Interviewer: The target is bacterial dodecin: MSVLKVVEIMGNSKESFEDAVNNIVKETSKTVRNIKSVYVKDMQVCVKNNQISEYRVNAKVTFGIDGE

The starting nanobody, numbered sequentially, is: QVQLQESGGGTVQPGGSLKLSCSAAPERLSSFATVGWFRQAPGQEREFVAGILWEIGAIYYADSVKGRFTISRDNAMNAVYLQMNSVKAEDTAVYYCAAVDYYTLKLSEDNVKYWGQGTQVTVSS

This is the structural model for those sequences.
């Protein structure tokens, strides 16, 4: 088991909370390898004109650090 | 007091290219977690364009500019850039540099900590 690093990242989606989590993984994976888990800390929605306009997820992304 | 300063705005023809830059003083851009760009056309709300998570390097674009605009950072130059390619009339707006103290893919206008003064981009024939 290598050393793990955790960073807190907010993501968003116009579609759903699930898609917001997927966007965090997708976009973070472009520059961070070895994502191990995503712990969803908070969920919220933005409201505009009394309608949901955006889904937001604040998540802790855990990834492995290789190269000791 | 942190000041964000944009430059590079101007007039560009449809289909053309323009590069915007933003720097910070007295603190460096690297002191913020996420830096990005918003824009506001006349009579419209300010909208998110692109953001970069400084240390992580993750990048996120609004759907309207994806594939046409590129955000990048240069820590040595203390700068964030917005390369605007294949510009359209609807890209005409004042472009603002923005920064927050937390990592986020999309910056939200209501949570932006520091705004720049803005630089005008005009797309016209």
């Amino acid at each position: 088991m290598s050393v793990l690093k955790v960073v807190e990242i907010m993501g968003n989606s116009k579609e759903s909370f699930e898609d917001a989590v997927n966007n965090i993984v997708k976009e973070t994976s472009k520059t961070v390898r070895n994502i191990k888990s995503v712990y969803v800390k908070d969920m919220q929605v933005c409201v505009k004109n009394n309608q949901i306009s955006e889904y937001r997820v604040n998540a802790k992304v855990t990834f492995g650090i290789d190269g000791e | 007091q942190v000041q964000l300063q944009e430059s590079g705005g101007g007039t560009v023809q449809p289909g053309g290219s323009l590069k915007l830059s933003c720097s910070a003083a007295p603190e460096r851009l690297s002191s913020f977690a996420t830096v990005g760009w918003f824009r506001q056309a006349p009579g419209q709300e300010r909208e998110f364009v692109a953001g970069i998570l400084w240390e992580i390097g993750a990048i996120y674009y609004a759907d309207s500019v994806k594939g046409r605009f590129t955000i990048s950072r240069d820590n040595a130059m203390n700068a964030v850039y917005l390369q605007m390619n294949s510009v359209k009339a609807e890209d005409t707006a004042v472009y603002y540099c923005a920064a927050v103290d937390y990592y986020t893919l999309k910056l939200s206008e209501d949570n932006v900590k520091y705004w720049g003064q803005g630089t005008q981009v005009t797309v016209s024939s």

Designer: All structures and binding effects here are computed, not observed.

Interviewer: I to V at binder position 59: good idea or bad idea?

Designer: Bad idea; predicted binding drops sharply, and no reliable complex emerges. This CDR2 isoleucine only grazes the target's E27, so its contacts don't explain the loss.

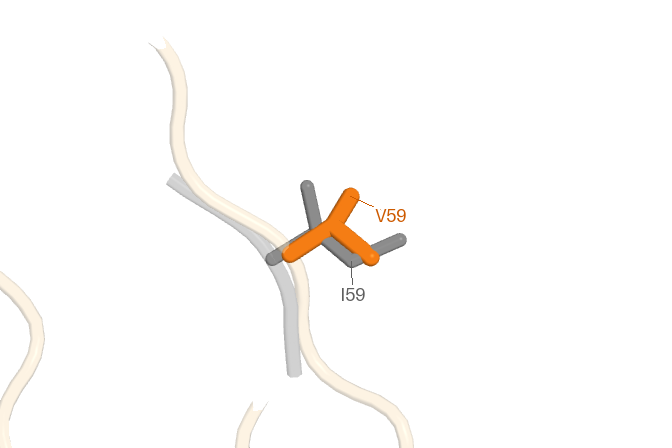
I to V at 59, with no target residue close enough to draw; close-ups show old side chains in gray, new ones in orange and target residues in blue. These views use one predicted model apiece and draw its polar contacts as dashes; the text follows the consensus of the predictions, so the two can differ.

Interviewer: Do Y to V at 102, Y to M at 103 and N to L at 111 together improve or spoil binding?

Designer: They improve predicted binding, and all are kept. In CDR3, V102 gives up tyrosine's contact with the target's M10. M103 still lies against target V7 and I9 and keeps the backbone hydrogen bond to M10, while L111 settles against target R56. The binder's E55 also gains a salt bridge to target K5. No single substitution can take the credit.

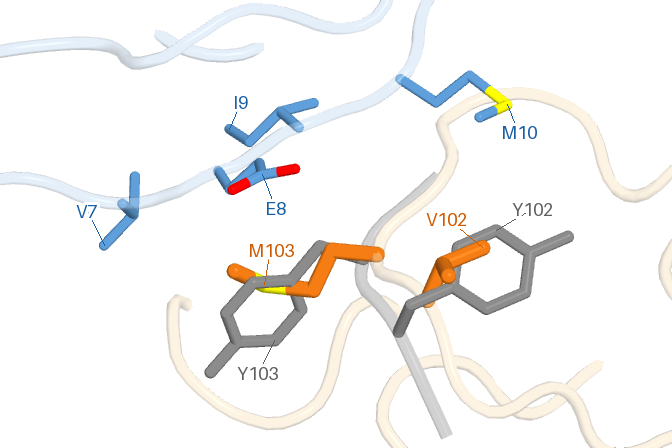
Y to M at 103 and Y to V at 102, with target V7, E8, I9 and M10.

Interviewer: Would K to L at 106 strengthen the grip?

Designer: No, the predicted grip weakens, with no dependable pose. This CDR3 lysine rests on the target's N12 and forms a salt bridge with its E54. Leucine has no charge and probably suits that polar patch poorly.

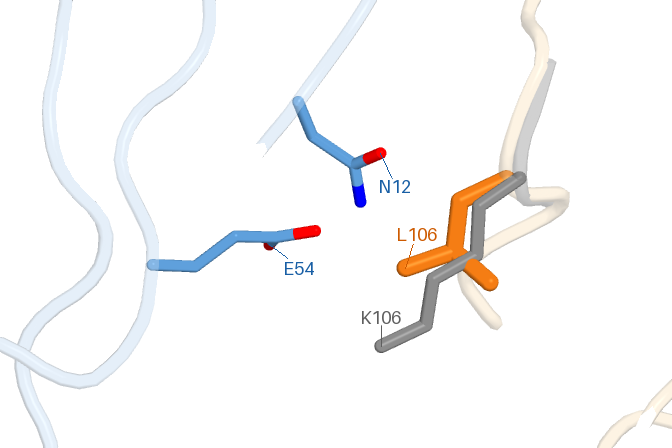
K to L at 106, with target N12 and E54.

Interviewer: Claim: S to R at 108 beats the best design so far. Agree?

Designer: Disagree; it is predicted to bind far worse, without a settled pose. This CDR3 serine hydrogen-bonds to the target's R56. Arginine may crowd the spot, besides bringing like charges together.

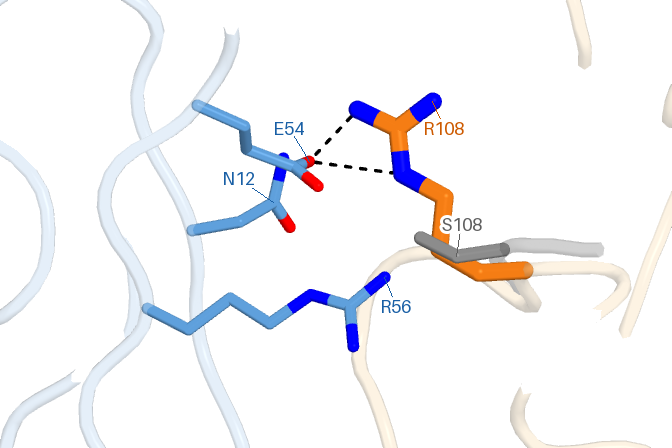
S to R at 108, with target N12, E54 and R56.

Interviewer: K to D at 106: good idea or bad?

Designer: Bad; modelled binding falls steeply and the placement becomes uncertain. Aspartate puts a negative charge where lysine pairs with the target's E54, so repulsion may explain why it fares worse than leucine.

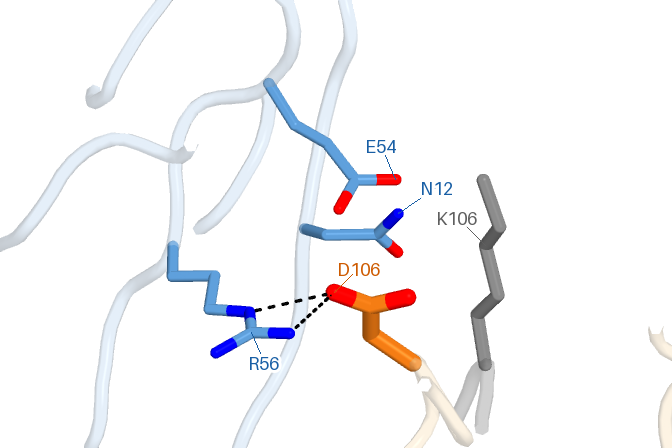
K to D at 106, with target N12, E54 and R56.

Interviewer: Do M to Y at 103, S to E at 108 and L to Y at 111 help or hurt?

Designer: They hurt predicted binding badly, leaving no credible pose. The original residues touch the target's V7, I9, M10 and R56. Glutamate might seem a natural partner for R56, but all three replacements are bulkier, and I can't separate their effects.

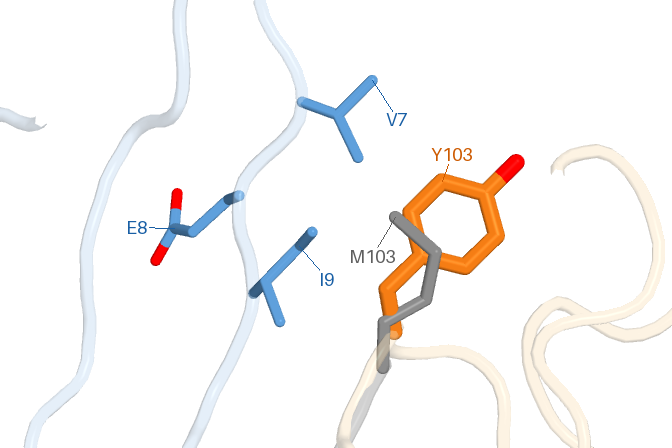
M to Y at 103, with target V7, E8 and I9.

Interviewer: Would V to R at 100 tighten the hold?

Designer: Yes, the predicted hold tightens, and arginine stays. This CDR3 valine has no lasting target contact, and arginine only brushes the target's M10, so the benefit may be indirect. Binder Y60 gains a hydrogen bond to target E27, while V102 meets target E8 and T104 meets M10. The gain comes despite lost salt bridges from binder E45 and K106 to target K48 and E54.

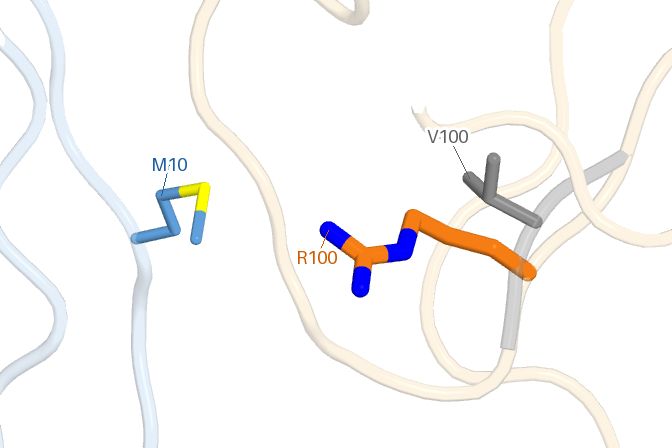
V to R at 100, with target M10.

Interviewer: Claim: T to I at 104 makes a better binder. Agree?

Designer: Disagree; it is expected to bind worse. This CDR3 threonine sits against the target's M10, which isoleucine hardly reaches despite being more hydrophobic. Binder V102 and L111 also lose contacts, suggesting that the larger side chain shifts the loop.

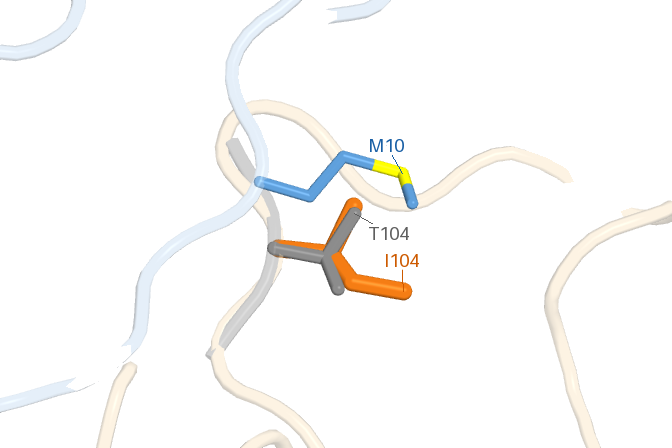
T to I at 104, with target M10.

Interviewer: I to V at 56, Y to R at 60 and K to H at 106: good combination or bad?

Designer: Bad; computed binding drops. In CDR2, V56 keeps the target's T31 and V32 but loses T28, and R60 loses tyrosine's packing and hydrogen bond with target E27, despite the opposite charges. H106 retains the backbone hydrogen bond to target N12. The CDR2 losses may matter, but neither is isolated.

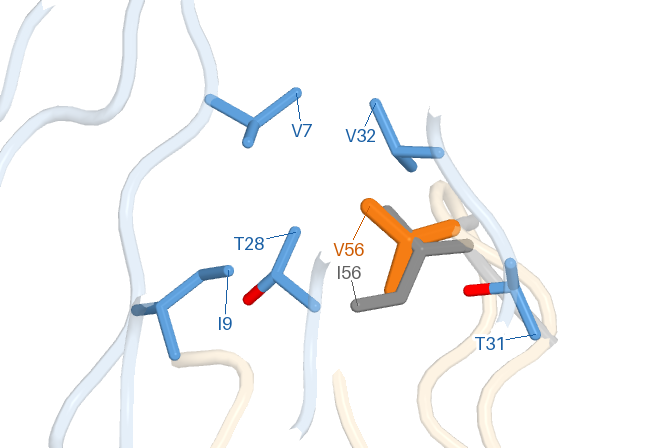
I to V at 56, with target V7, I9, T28, T31 and V32.

Interviewer: Does T to K at 104 improve binding or spoil it?

Designer: It spoils predicted binding severely, and no convincing complex forms. A long, charged chain replaces threonine against the target's M10. Together with the isoleucine result, that suggests this position needs something compact.

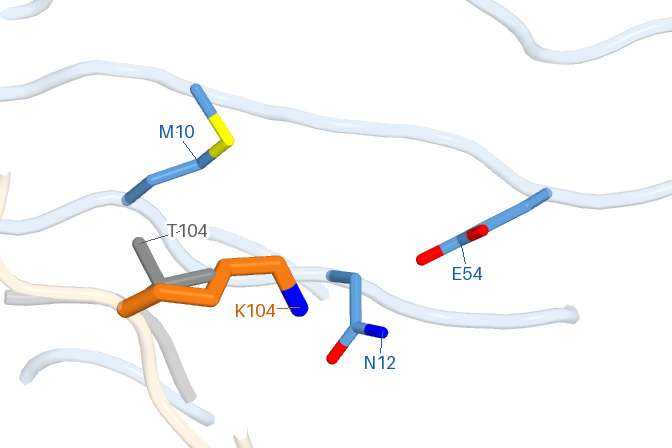
T to K at 104, with target M10, N12 and E54.

Interviewer: Would L to N at 111 strengthen the grip?

Designer: No, predicted binding stays roughly level, so leucine remains. It leans on the target's M10 and R56, whereas asparagine only skims them. That packing apparently contributes little.

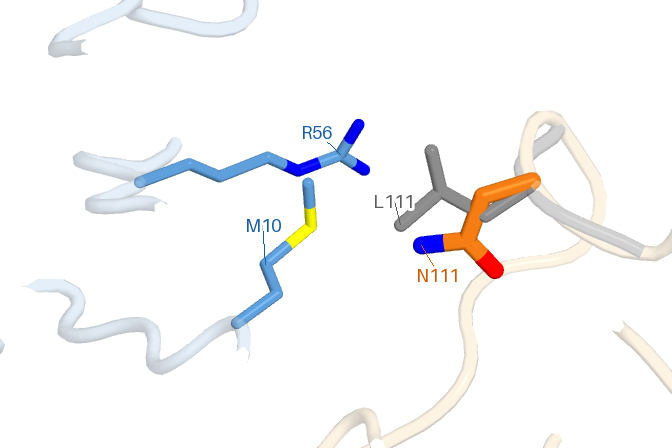
L to N at 111, with target M10 and R56.

Interviewer: Claim: E to D at 55 beats the best design so far. Agree?

Designer: Disagree; modelled binding is worse. This CDR2 glutamate forms a salt bridge with the target's K5 and lies against its V7. Aspartate keeps the charge but holds neither contact, probably because it is one carbon shorter.

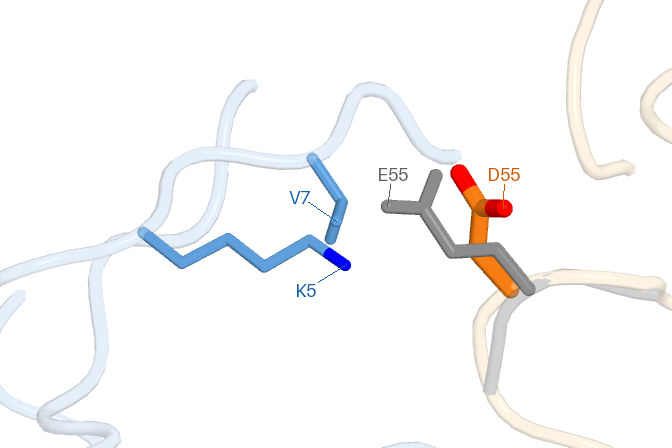
E to D at 55, with target K5 and V7.

Interviewer: V to I at 102, S to P at 108 and L to F at 111: good idea or bad?

Designer: Bad; predicted binding falls a long way. I102 still meets the target's E8, and F111 keeps target M10 but loses R56. P108 touches R56 without serine's hydrogen bond, and binder K106 loses its backbone bond to target N12. Proline may distort the loop, though this candidate can't single it out.

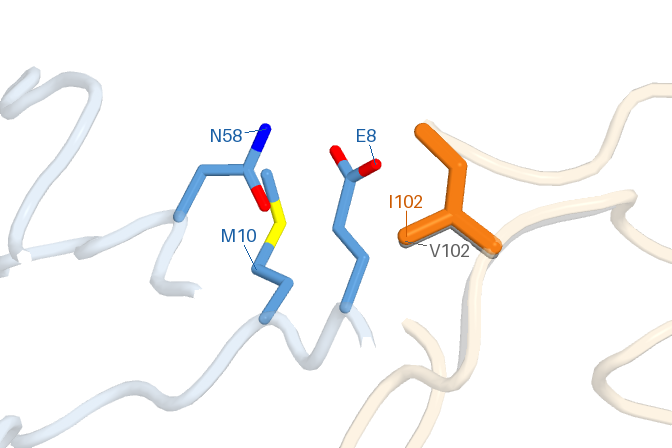
V to I at 102, with target E8, M10 and N58.

Interviewer: Does L to Y at 105 help or hurt?

Designer: It helps predicted binding greatly and is carried forward. This CDR3 leucine lies between a target strand and helix, touching I9, G11, N23, I24 and E27. Tyrosine keeps I9, E27 and the backbone bonds to target M10 and N12, and adds hydrogen bonds to both the side chain and backbone of target T28. That anchoring seems to outweigh the lost packing and the hydrogen bonds given up by binder I56 and Y60.

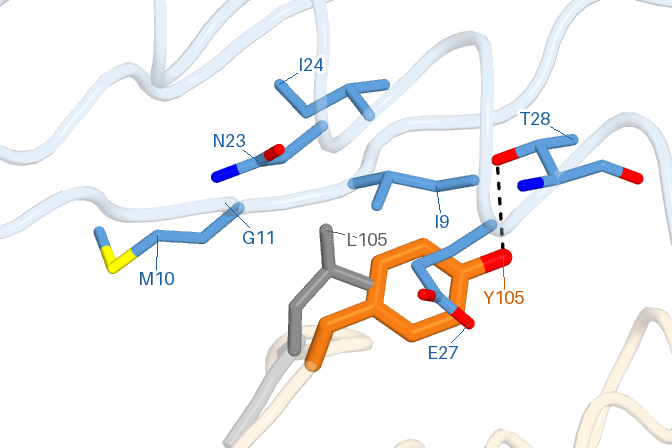
L to Y at 105, with target I9, M10, G11, N23, I24, E27 and T28.

Interviewer: Would S to L at 108 strengthen the hold?

Designer: No, the computed hold is far weaker. Serine now hydrogen-bonds to the target's E54, and leucine trades that for nonpolar contact with target R56. Every candidate replacing this serine fares much worse, suggesting a need for a small polar residue.

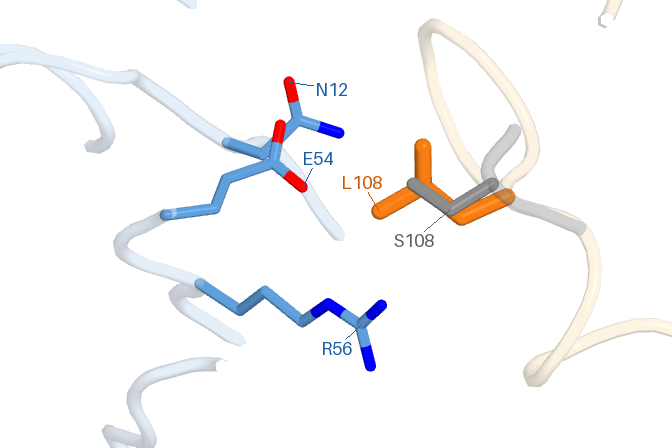
S to L at 108, with target N12, E54 and R56.

Interviewer: Claim: Y to F at 105 binds better. Agree?

Designer: Disagree; it is predicted to bind worse. Phenylalanine keeps the backbone bonds and the ring's contacts with target I9 and E27, but touches target T28 without hydrogen-bonding to it. Only the hydroxyl is missing, which supports its role as an anchor.

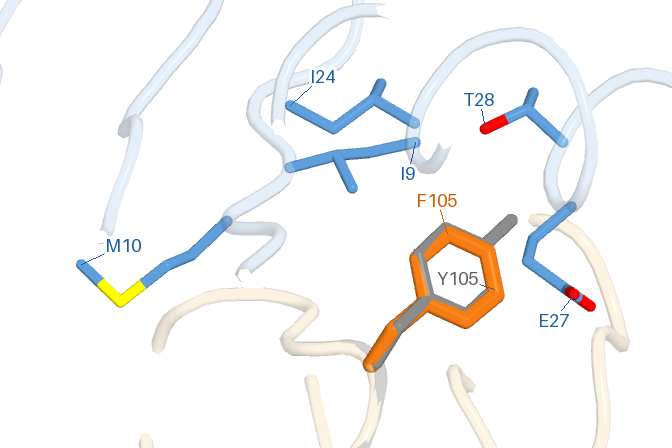
Y to F at 105, with target I9, M10, I24, E27 and T28.

Interviewer: Which design is best overall?

Designer: The one with R100, V102, M103, Y105 and L111, predicted to bind far better than the start: QVQLQESGGGTVQPGGSLKLSCSAAPERLSSFATVGWFRQAPGQEREFVAGILWEIGAIYYADSVKGRFTISRDNAMNAVYLQMNSVKAEDTAVYYCAARDVMTYKLSEDLVKYWGQGTQVTVSS

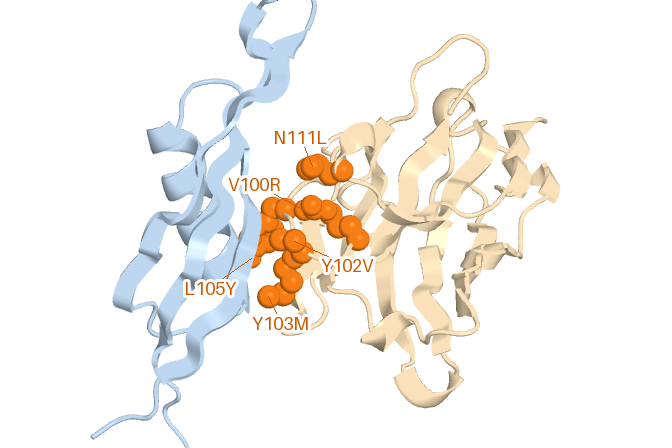
The whole final complex, with the target pale blue, the binder pale orange and side chains that differ from the start as orange spheres.

Interviewer: What does this target want from a binder?

Designer: The predictions favor a CDR3 whose backbone, at 103, 105 and 106, hydrogen-bonds to the target's M10 and N12. They favor tyrosine at 105 reaching target T28, hydrophobic M103 over target V7 and I9, and compact T104 against M10. Small, polar S108 and acidic D110 meet target E54 and R56. Arginine at 100 seems to help indirectly, while 111 accepts leucine or asparagine.

In CDR2, they favor a glutamate at 55 long enough to reach target K5, with I56 against target V7 and V32 and Y60 against target E27. They argue against shortening 55 or 59, enlarging 104 or 108, putting leucine or aspartate in place of K106, and removing the hydroxyl at 105.